The target is Cupin, from Actinomycetes, possibly a single domain of it: MIEDALSVTPVTPAGEVTVVAASFGELVEAHPGQPGRVASSRVLKADGVRLVHLAFDDGQQLTEHTAPVPILLQCVTGRFTIEVAERRIELAPGGIVHLTRRLPHAVTAHGESRLLITLLDSADWD

The starting nanobody, numbered sequentially rather than by an antibody scheme: QVQLVESGGGLVQAGGSLRLSCAASGFTSSIKQSGWYRQAPGKEREFVAAIETILEFTYYADSVKGRFTISRDNAKNTVYLQMNSLKPEDTAVYYCAVVLSNGSGPDAPPDYWGQGTQVTVSS

This is the structural model for those sequences.
């Protein structure tokens, strides 16, 4: 049945396994976009890691921001431009970029696009 | 009932610091983003800073980067704005605002606003 807005985020206890999705197709289907907004869904919270799925319409952007922890940005479908450190990085499906904590960056979608963000909570870097 | 209560405003000399607080209560939906906006006399309300709840991404207006820091205390459902190196140009009414629908960054329109707290920076 439909999950509530407080998000039924799976939490993996020690000694157990959680299937976030059996495929990227399944992940995308489970987390539909919202017109006019970048829609985010928390898809896993576990010791040291969180996974968040984001759905973008064409041209939608997360303007320049920072994350408090290191992150991986992975293009699931569509295409993204990542602007960081005066570089412009293009991600196609399967593409992955790692950003160190608090590194300013912006994300722009080209066409309807889906991004998976992994937040690495256990990284203890100054 | 839904409330956003700001505190911490006041009068401070240029170069000084203030910390604004915004306590949220009565929300049945989770807050997706909390932010601060400000309005100086005769000007339009402008974005200052935001913190997105799920990703903890922070956004800042160019005019405040490096001087202001937004943070959130999840246990108290309270968002803060630490304002350092204040300038007379920072004088404004500061409003706490929250986004309940999915949306991130300065362009996500807030769903609820606080009543505002005055910050006055004397030269």
């Amino acid at each position: 049945m439909i999950e509530d807005a407080l998000s039924v985020t799976p939490v993996t206890p020690a000694g157990e396994v959680t299937v976030v999705a059996a495929s990227f197709g399944e992940l995308v289907e489970a987390h539909p976009g919202q017109p006019g907004r970048v829609a985010s869904s928390r898809v896993l919270k576990a010791d040291g890691v969180r996974l968040v799925h984001l759905a973008f319409d064409d041209g939608q952007q997360l303007t320049e921001h920072t994350a408090p922890v290191p992150i991986l940005l992975q293009c699931v479908t569509g295409r993204f431009t990542i602007e960081v450190a005066e570089r412009r990085i293009e991600l196609a499906p399967g593409g992955i970029v790692h950003l160190t904590r608090r590194l300013p960056h912006a994300v722009t979608a080209h066409g309807e696009s889906r991004l998976l963000i992994t937040l690495l909570d256990s990284a203890d870097w100054d | 009932q839904v409330q956003l209560v700001e505190s911490g405003g006041g009068l401070v000399q240029a170069g000084g610091s203030l910390r604004l607080s915004c306590a949220a209560s009565g929300f049945t939906s989770s807050i997706k983003q909390s932010g601060w906006y400000r309005q100086a006399p005769g000007k339009e309300r402008e974005f200052v800073a935001a913190i997105e709840t799920i990703l903890e991404f922070t956004y800042y207006a160019d005019s405040v980067k490096g001087r202001f820091t937004i943070s959130r205390d999840n246990a108290k459902n309270t968002v803060y704005l630490q304002m350092n190196s204040l300038k007379p140009e920072d004088t404004a009414v500061y409003y706490c605002a929250v986004v309940l629908s999915n949306g991130s960054g300065p362009d996500a329109p807030p769903d609820y606003w606080g009543q505002g707290t005055q910050v006055t920076v004397s030269s």

Every structure and every verdict on binding here comes from computation, and none from experiment.

## Mutant 1: S30G

We begin in the binder's CDR1 with S30G, and predicted binding is essentially unchanged. Serine rests against target L6, whereas glycine only grazes target E3. Elsewhere, binder N102 gains a hydrogen bond to target Q34, and binder I54 loses its contact with target R42. These shifts may cancel out, and we keep the starting design.

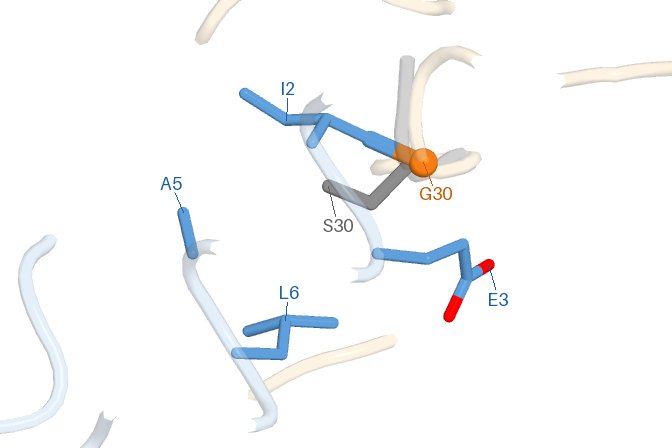
S30G near target E3 and L6, with the old side chain in gray, the new one in orange and target residues in blue. Dashes in these pictures mark polar contacts in a single prediction; the description keeps to bonds found in a majority of the models.

## Mutant 2: N102L

Over in CDR3, N102L is predicted to impair binding severely. The asparagine lies against target A39 and has a backbone hydrogen bond with target R37. With leucine, the binder cannot be placed reliably, so we have no new contacts to inspect. Perhaps a purely hydrophobic side chain is a poor match for this partly polar patch.

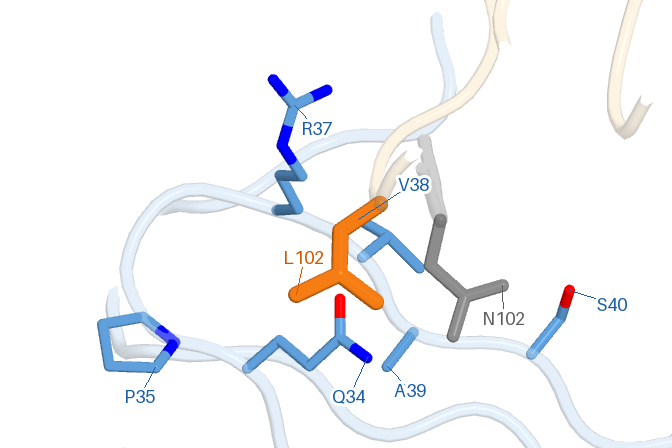
N102L laid onto the earlier design's pose, beside target Q34, R37 and A39.

## Mutant 3: S30V

Back in CDR1, S30V gives higher predicted affinity. Valine trades the serine's contact with target L6 for one with A5, a reasonable partner for a small hydrophobic side chain. Binder T53 now meets L6, while binder N102 hydrogen-bonds to target Q34 and leans on R37. The Q34 bond also appears with S30G, so the new packing is the likelier benefit. This becomes the best design so far.

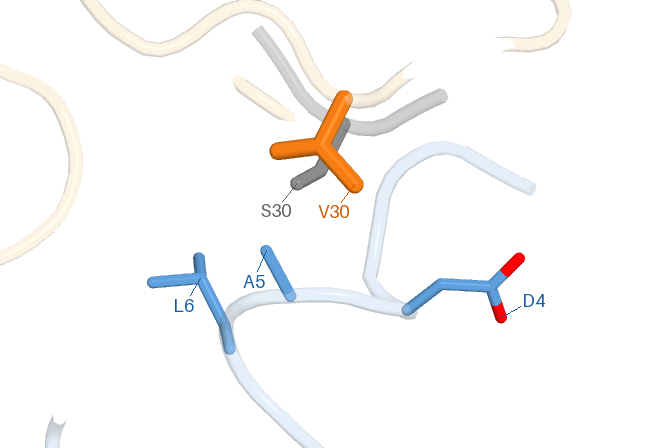
S30V beside target D4, A5 and L6.

## Mutant 4: L55T and Y59H

Now take L55T and Y59H together, both in CDR2: predicted binding is far weaker. Binder L55 had been nestled among V52, L54 and I117 on the target's strands, and binder Y59 against loop residues T63 and H65. Both replacements are smaller and more polar, but the mutant has no trustworthy pose, and we cannot separate their effects. Neither is kept.

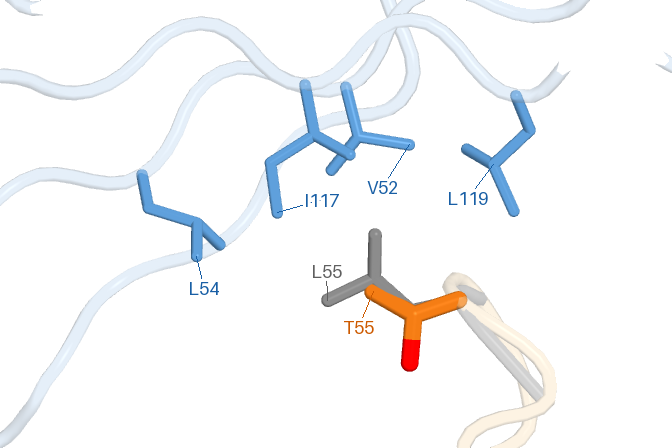
L55T with target V52, L54, I117 and L119.

## Mutant 5: I54A

The CDR2 change I54A leaves predicted affinity about where it was. Isoleucine touches target R42 and V52 and makes a backbone hydrogen bond to R50, while alanine retains only the R42 contact. That suggests the bulk of this side chain is dispensable. With nothing gained, isoleucine stays.

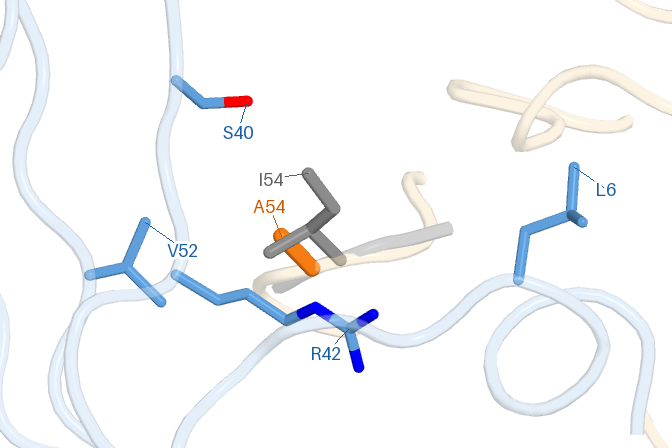
I54A among target L6, S40, R42 and V52.

## Mutant 6: T53P

One residue earlier, T53P is predicted to diminish binding sharply. Threonine contacts target L6, and with proline no dependable complex emerges. Proline restricts the backbone and lacks an amide hydrogen, so a distorted CDR2 may matter more than that lost contact. We keep threonine.

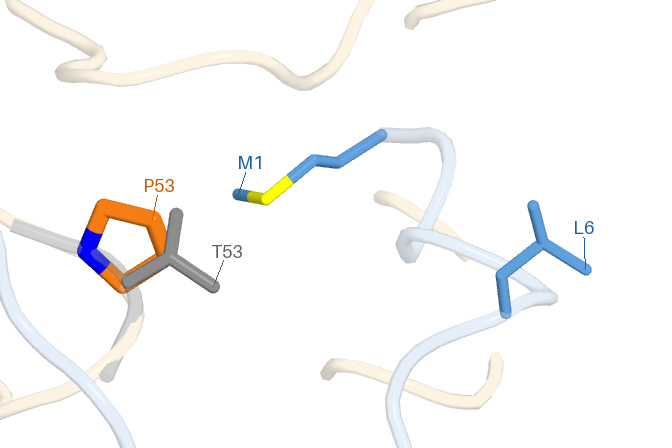
T53P with target M1 and L6.

## Mutant 7: N102R

With N102R in CDR3, predicted affinity is much lower. In the best design so far, the asparagine fits against target Q34, R37 and A39, with hydrogen bonds to Q34 and R37. Arginine leaves the binder's placement uncertain. It can form hydrogen bonds too, but its length, and its positive charge near R37, plausibly count against it.

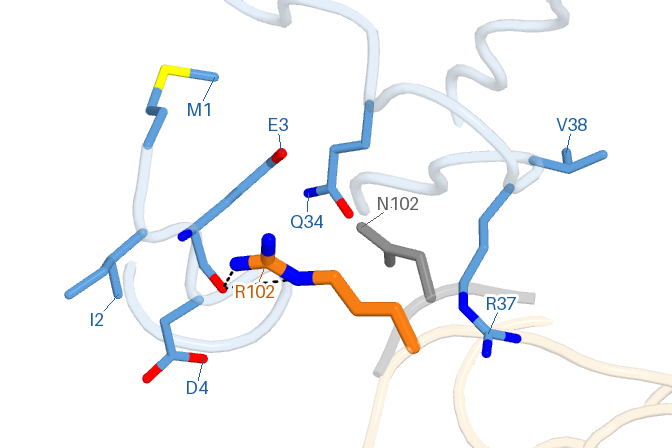
N102R with target residues including E3, D4, Q34 and R37.

## Mutant 8: F57P

Next comes F57P in CDR2, which makes predicted binding far weaker. The phenylalanine ring sits among target L62, H65, A67, I71 and I117, a largely hydrophobic cluster. The proline mutant has no convincing pose. It both removes the ring and constrains the backbone, and either could be responsible.

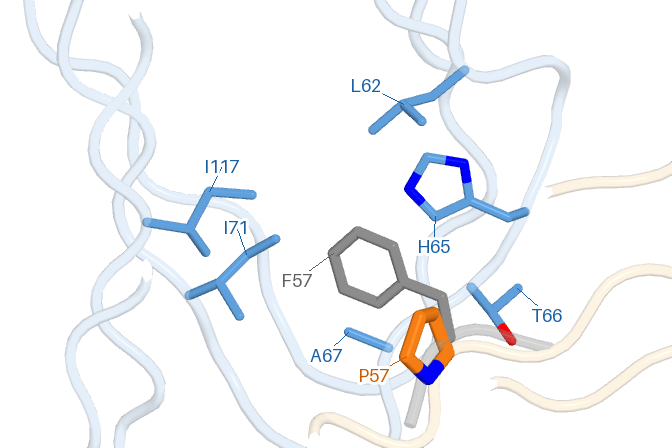
F57P laid onto the earlier design's pose, among target L62, H65, A67, I71 and I117.

## Mutant 9: G103E

G103E, in CDR3, is predicted to impair binding greatly. Glycine makes a backbone-to-backbone hydrogen bond with target V38, and with glutamate we get no reliable picture of the complex. Such a close approach may leave little room for a side chain, or need a turn that glycine makes easily. Glycine stays.

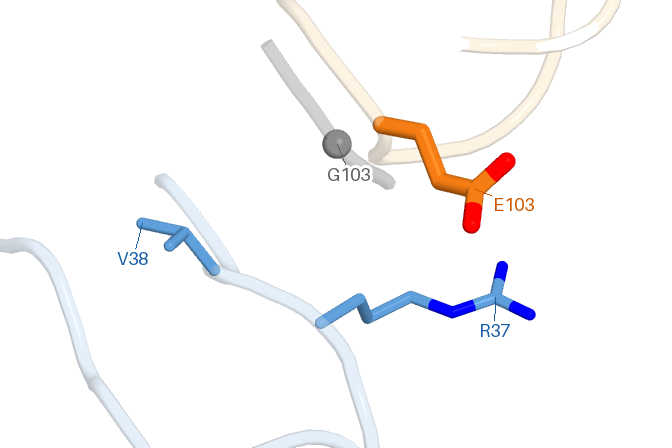
G103E beside target R37 and V38.

## Mutant 10: V30Q and S101D

Pair V30Q in CDR1 with S101D in CDR3, and predicted affinity is lower. Glutamine only brushes target A5, where valine sat snugly. Aspartate lies against target R37 and replaces the serine's hydrogen bond with a salt bridge. Meanwhile, binder T53 leaves target L6, and binder G103 loses its backbone bond to target V38. Notice that a new salt bridge does not guarantee a net gain. We cannot assign the loss to either change, and both are dropped.

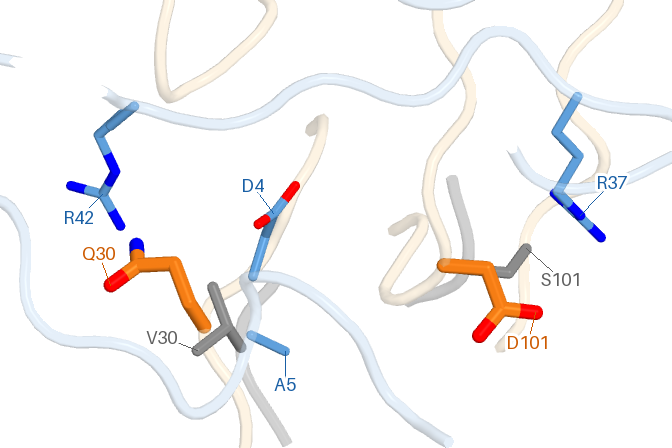
V30Q and S101D with target D4, A5, R37 and R42.

## Mutant 11: L55I

Returning to CDR2, L55I makes predicted binding much weaker. Leucine contacts target V52, L54 and I117, yet its isomer yields no well-defined pose. Both are hydrophobic, so shape is the likely issue. Isoleucine branches right next to the backbone, as does the threonine in mutant 4, and that may be hard to accommodate here.

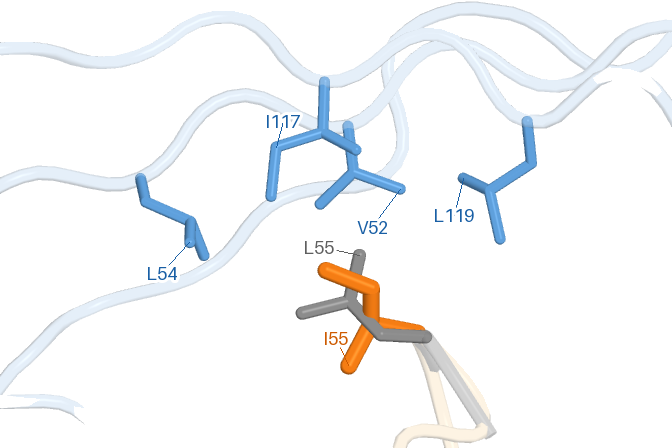
L55I with target V52, L54, I117 and L119.

## Mutant 12: F57L

In the same loop, F57L is predicted to diminish binding steeply. Leucine preserves hydrophobic character without proline's backbone restriction, and still the binder cannot be positioned with confidence. Taken with F57P, this suggests that the site around target H65, A67 and I117 prefers a broad, flat aromatic ring. We keep phenylalanine.

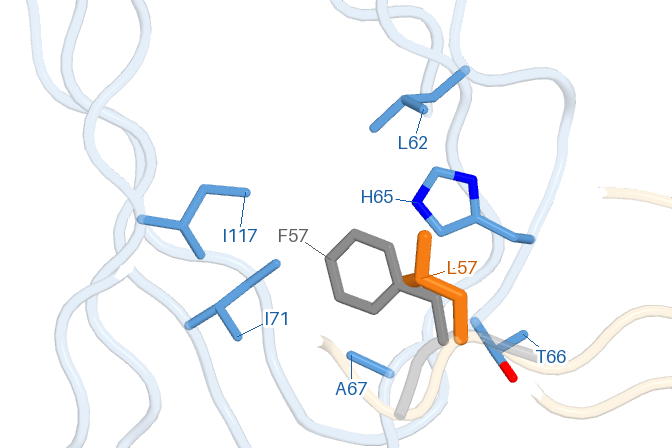
F57L among target L62, H65, A67, I71 and I117.

## Mutant 13: L55G and N102D

Here L55G in CDR2 comes with N102D in CDR3, and predicted affinity is far lower. Glycine gives up the leucine's packing against target V52, L54 and I117, and merely skims R50, P68 and L119. Aspartate loses the asparagine's hydrogen bonds and hardly reaches target R37.

The whole binder shifts. Its I54 meets target S41 and its N77 meets target M1, but I54 loses the backbone bond to target R50, and F57 parts from target L62 and I71. This mutant alone cannot tell us which change is responsible, and we set it aside.

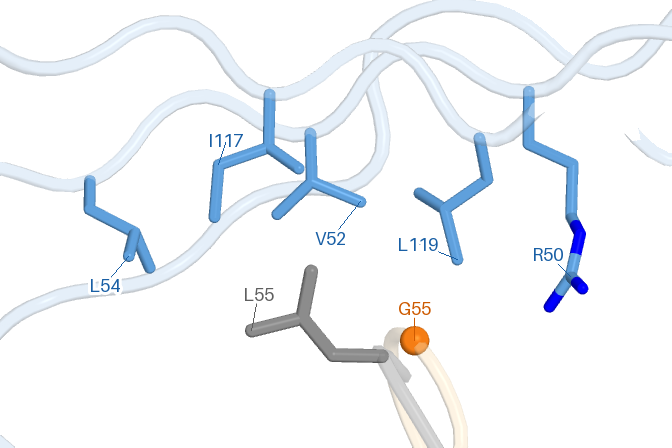
L55G with target R50, V52, L54, I117 and L119.

## Mutant 14: V30E

V30E, in CDR1, is predicted to boost binding. Where valine touched target A5, glutamate forms a salt bridge with R42 on a target strand. Binder T53 loses its contact with target L6, but the charge pairing appears to outweigh the lost packing. We carry E30 forward in the best design so far.

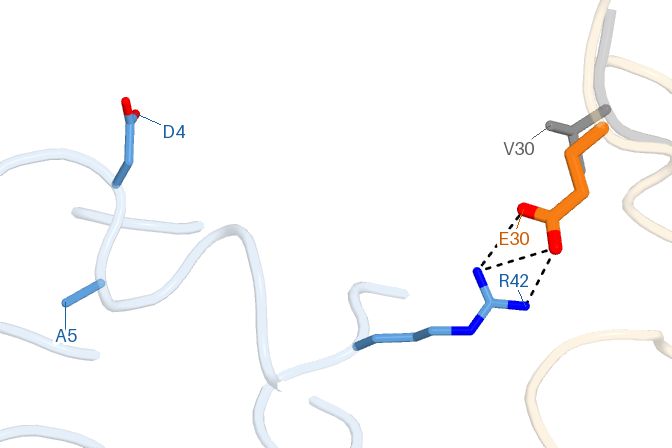
V30E with target D4, A5 and R42.

## Mutant 15: S104V

With S104V in CDR3, predicted binding is much weaker. Serine makes only glancing contact with target L62, while valine presses against target V38. But look at the neighbors: binder N102 loses its backbone hydrogen bond with target R37, and binder G103 its bond with V38. The branched side chain probably displaces the loop, costing more than it adds.

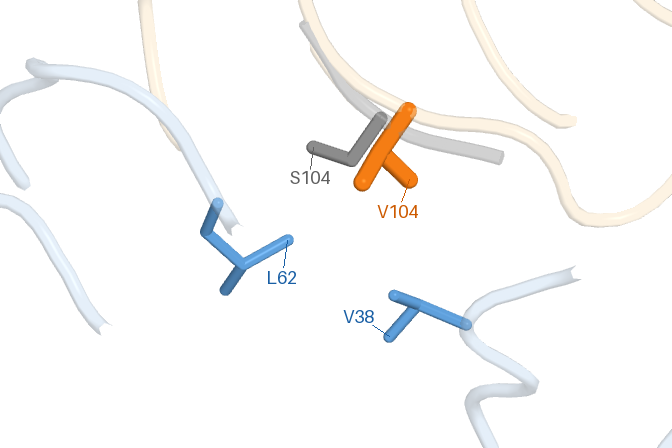
S104V beside target V38 and L62.

## Mutant 16: I54L and S104V

Combining I54L in CDR2 with S104V gives far lower predicted affinity than the best design so far. Leucine keeps the isoleucine's contacts with target S40, R42, V52 and R50, and adds S41. Valine, replacing a serine that scarcely met the target, both touches V38 and bonds to its backbone. However, binder N102 loses its hydrogen bonds to target Q34 and R37, along with its R37 packing. Since S104V does similar harm alone, it is the likely cause. Neither change is kept.

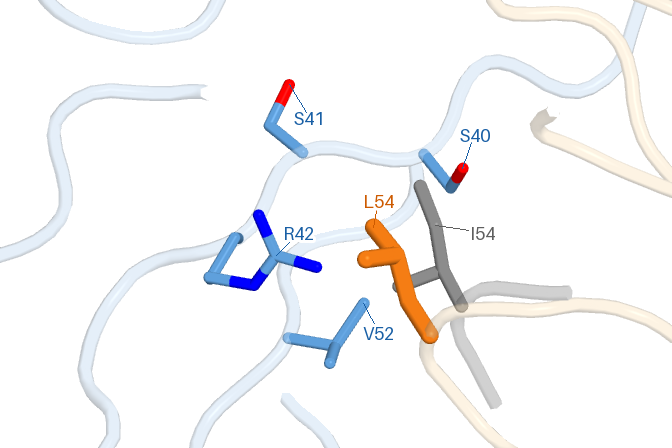
I54L among target S40, S41, R42 and V52.

## Mutant 17: N102D

On its own, N102D in CDR3 makes little difference to predicted binding. Aspartate lacks the asparagine's hydrogen bond to target Q34, but lies against Q34, R37 and A39 and preserves the backbone bond with R37. Compare leucine and arginine, and the position seems to favor a compact polar residue. We stay with asparagine.

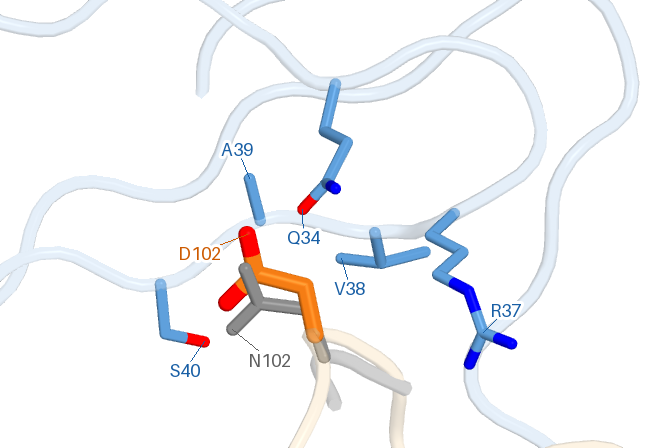
N102D beside target Q34, R37 and A39.

## Mutant 18: L55G and P106T

Together, L55G in CDR2 and P106T in CDR3 are predicted to improve binding. Glycine exchanges the leucine's hydrophobic packing for faint contacts with target R50, V52, P68 and L119. Threonine, like the proline before it, only grazes target T63, so the local contacts do not explain the gain.

The pose shifts, however. Binder N102 gains a backbone hydrogen bond to target Q34, and binder G103 gains one to R37. On the other side of the ledger, binder I54 loses its bond to target R50, F57 leaves target L62 and I71, and binder K32 approaches the similarly charged target R42. Perhaps more flexible loops let CDR3 settle more favorably. Neither change is tested alone, and L55G fares very differently in mutant 13, so the credit belongs to the pair. We keep both.

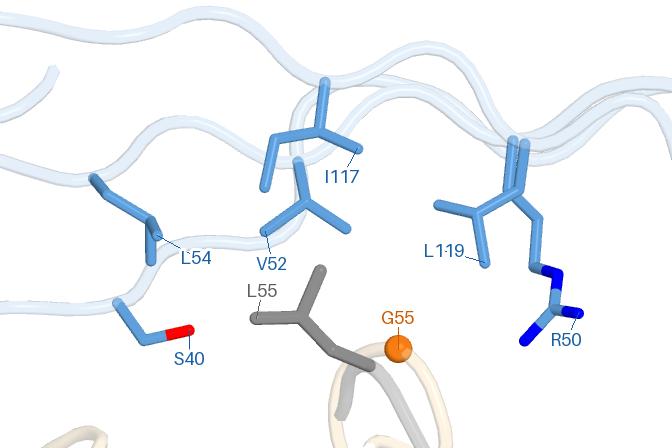
L55G with target S40, R50, V52, L54, I117 and L119.

## What the predictions favor

Mutant 18 is the best design overall. It differs from the start by S30E, L55G and P106T, and its predicted binding is far stronger, with a confidently modelled interface.

Its sequence is: QVQLVESGGGLVQAGGSLRLSCAASGFTSEIKQSGWYRQAPGKEREFVAAIETIGEFTYYADSVKGRFTISRDNAKNTVYLQMNSLKPEDTAVYYCAVVLSNGSGTDAPPDYWGQGTQVTVSS

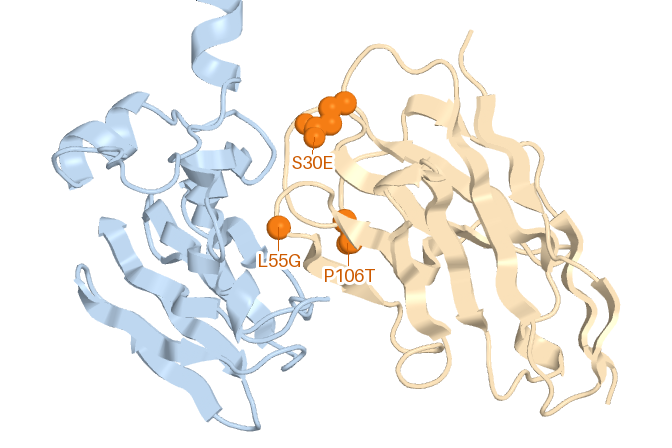
The whole final complex, with the target in pale blue, the binder in pale orange and the side chains that differ from the start as orange spheres.

So what does this target want? In the binder's CDR2, the predictions favor an aromatic ring at position 57, against target H65, A67 and I117. Beside it, binder T58 hydrogen-bonds to target T66, and Y59 rests on target T63 and H65. They also favor complementary charges: binder E30 with target R42, E56 with target R50, framework K65 with target E64, and D107 with target R37. Of these salt bridges, only the first is tested directly.

In CDR3, they favor small residues that let the backbone hydrogen-bond to target Q34, R37 and V38: asparagine or aspartate at 102, glycine at 103 and serine at 104. Back in CDR2, position 54 tolerates alanine, while glycine at 55 is supported only alongside P106T.

The changes to avoid, by these predictions, are proline at 53, losing the ring at 57, isoleucine and possibly threonine at 55, leucine or arginine at 102, L55G paired with N102D, and bulkier residues such as glutamate at 103 or valine at 104.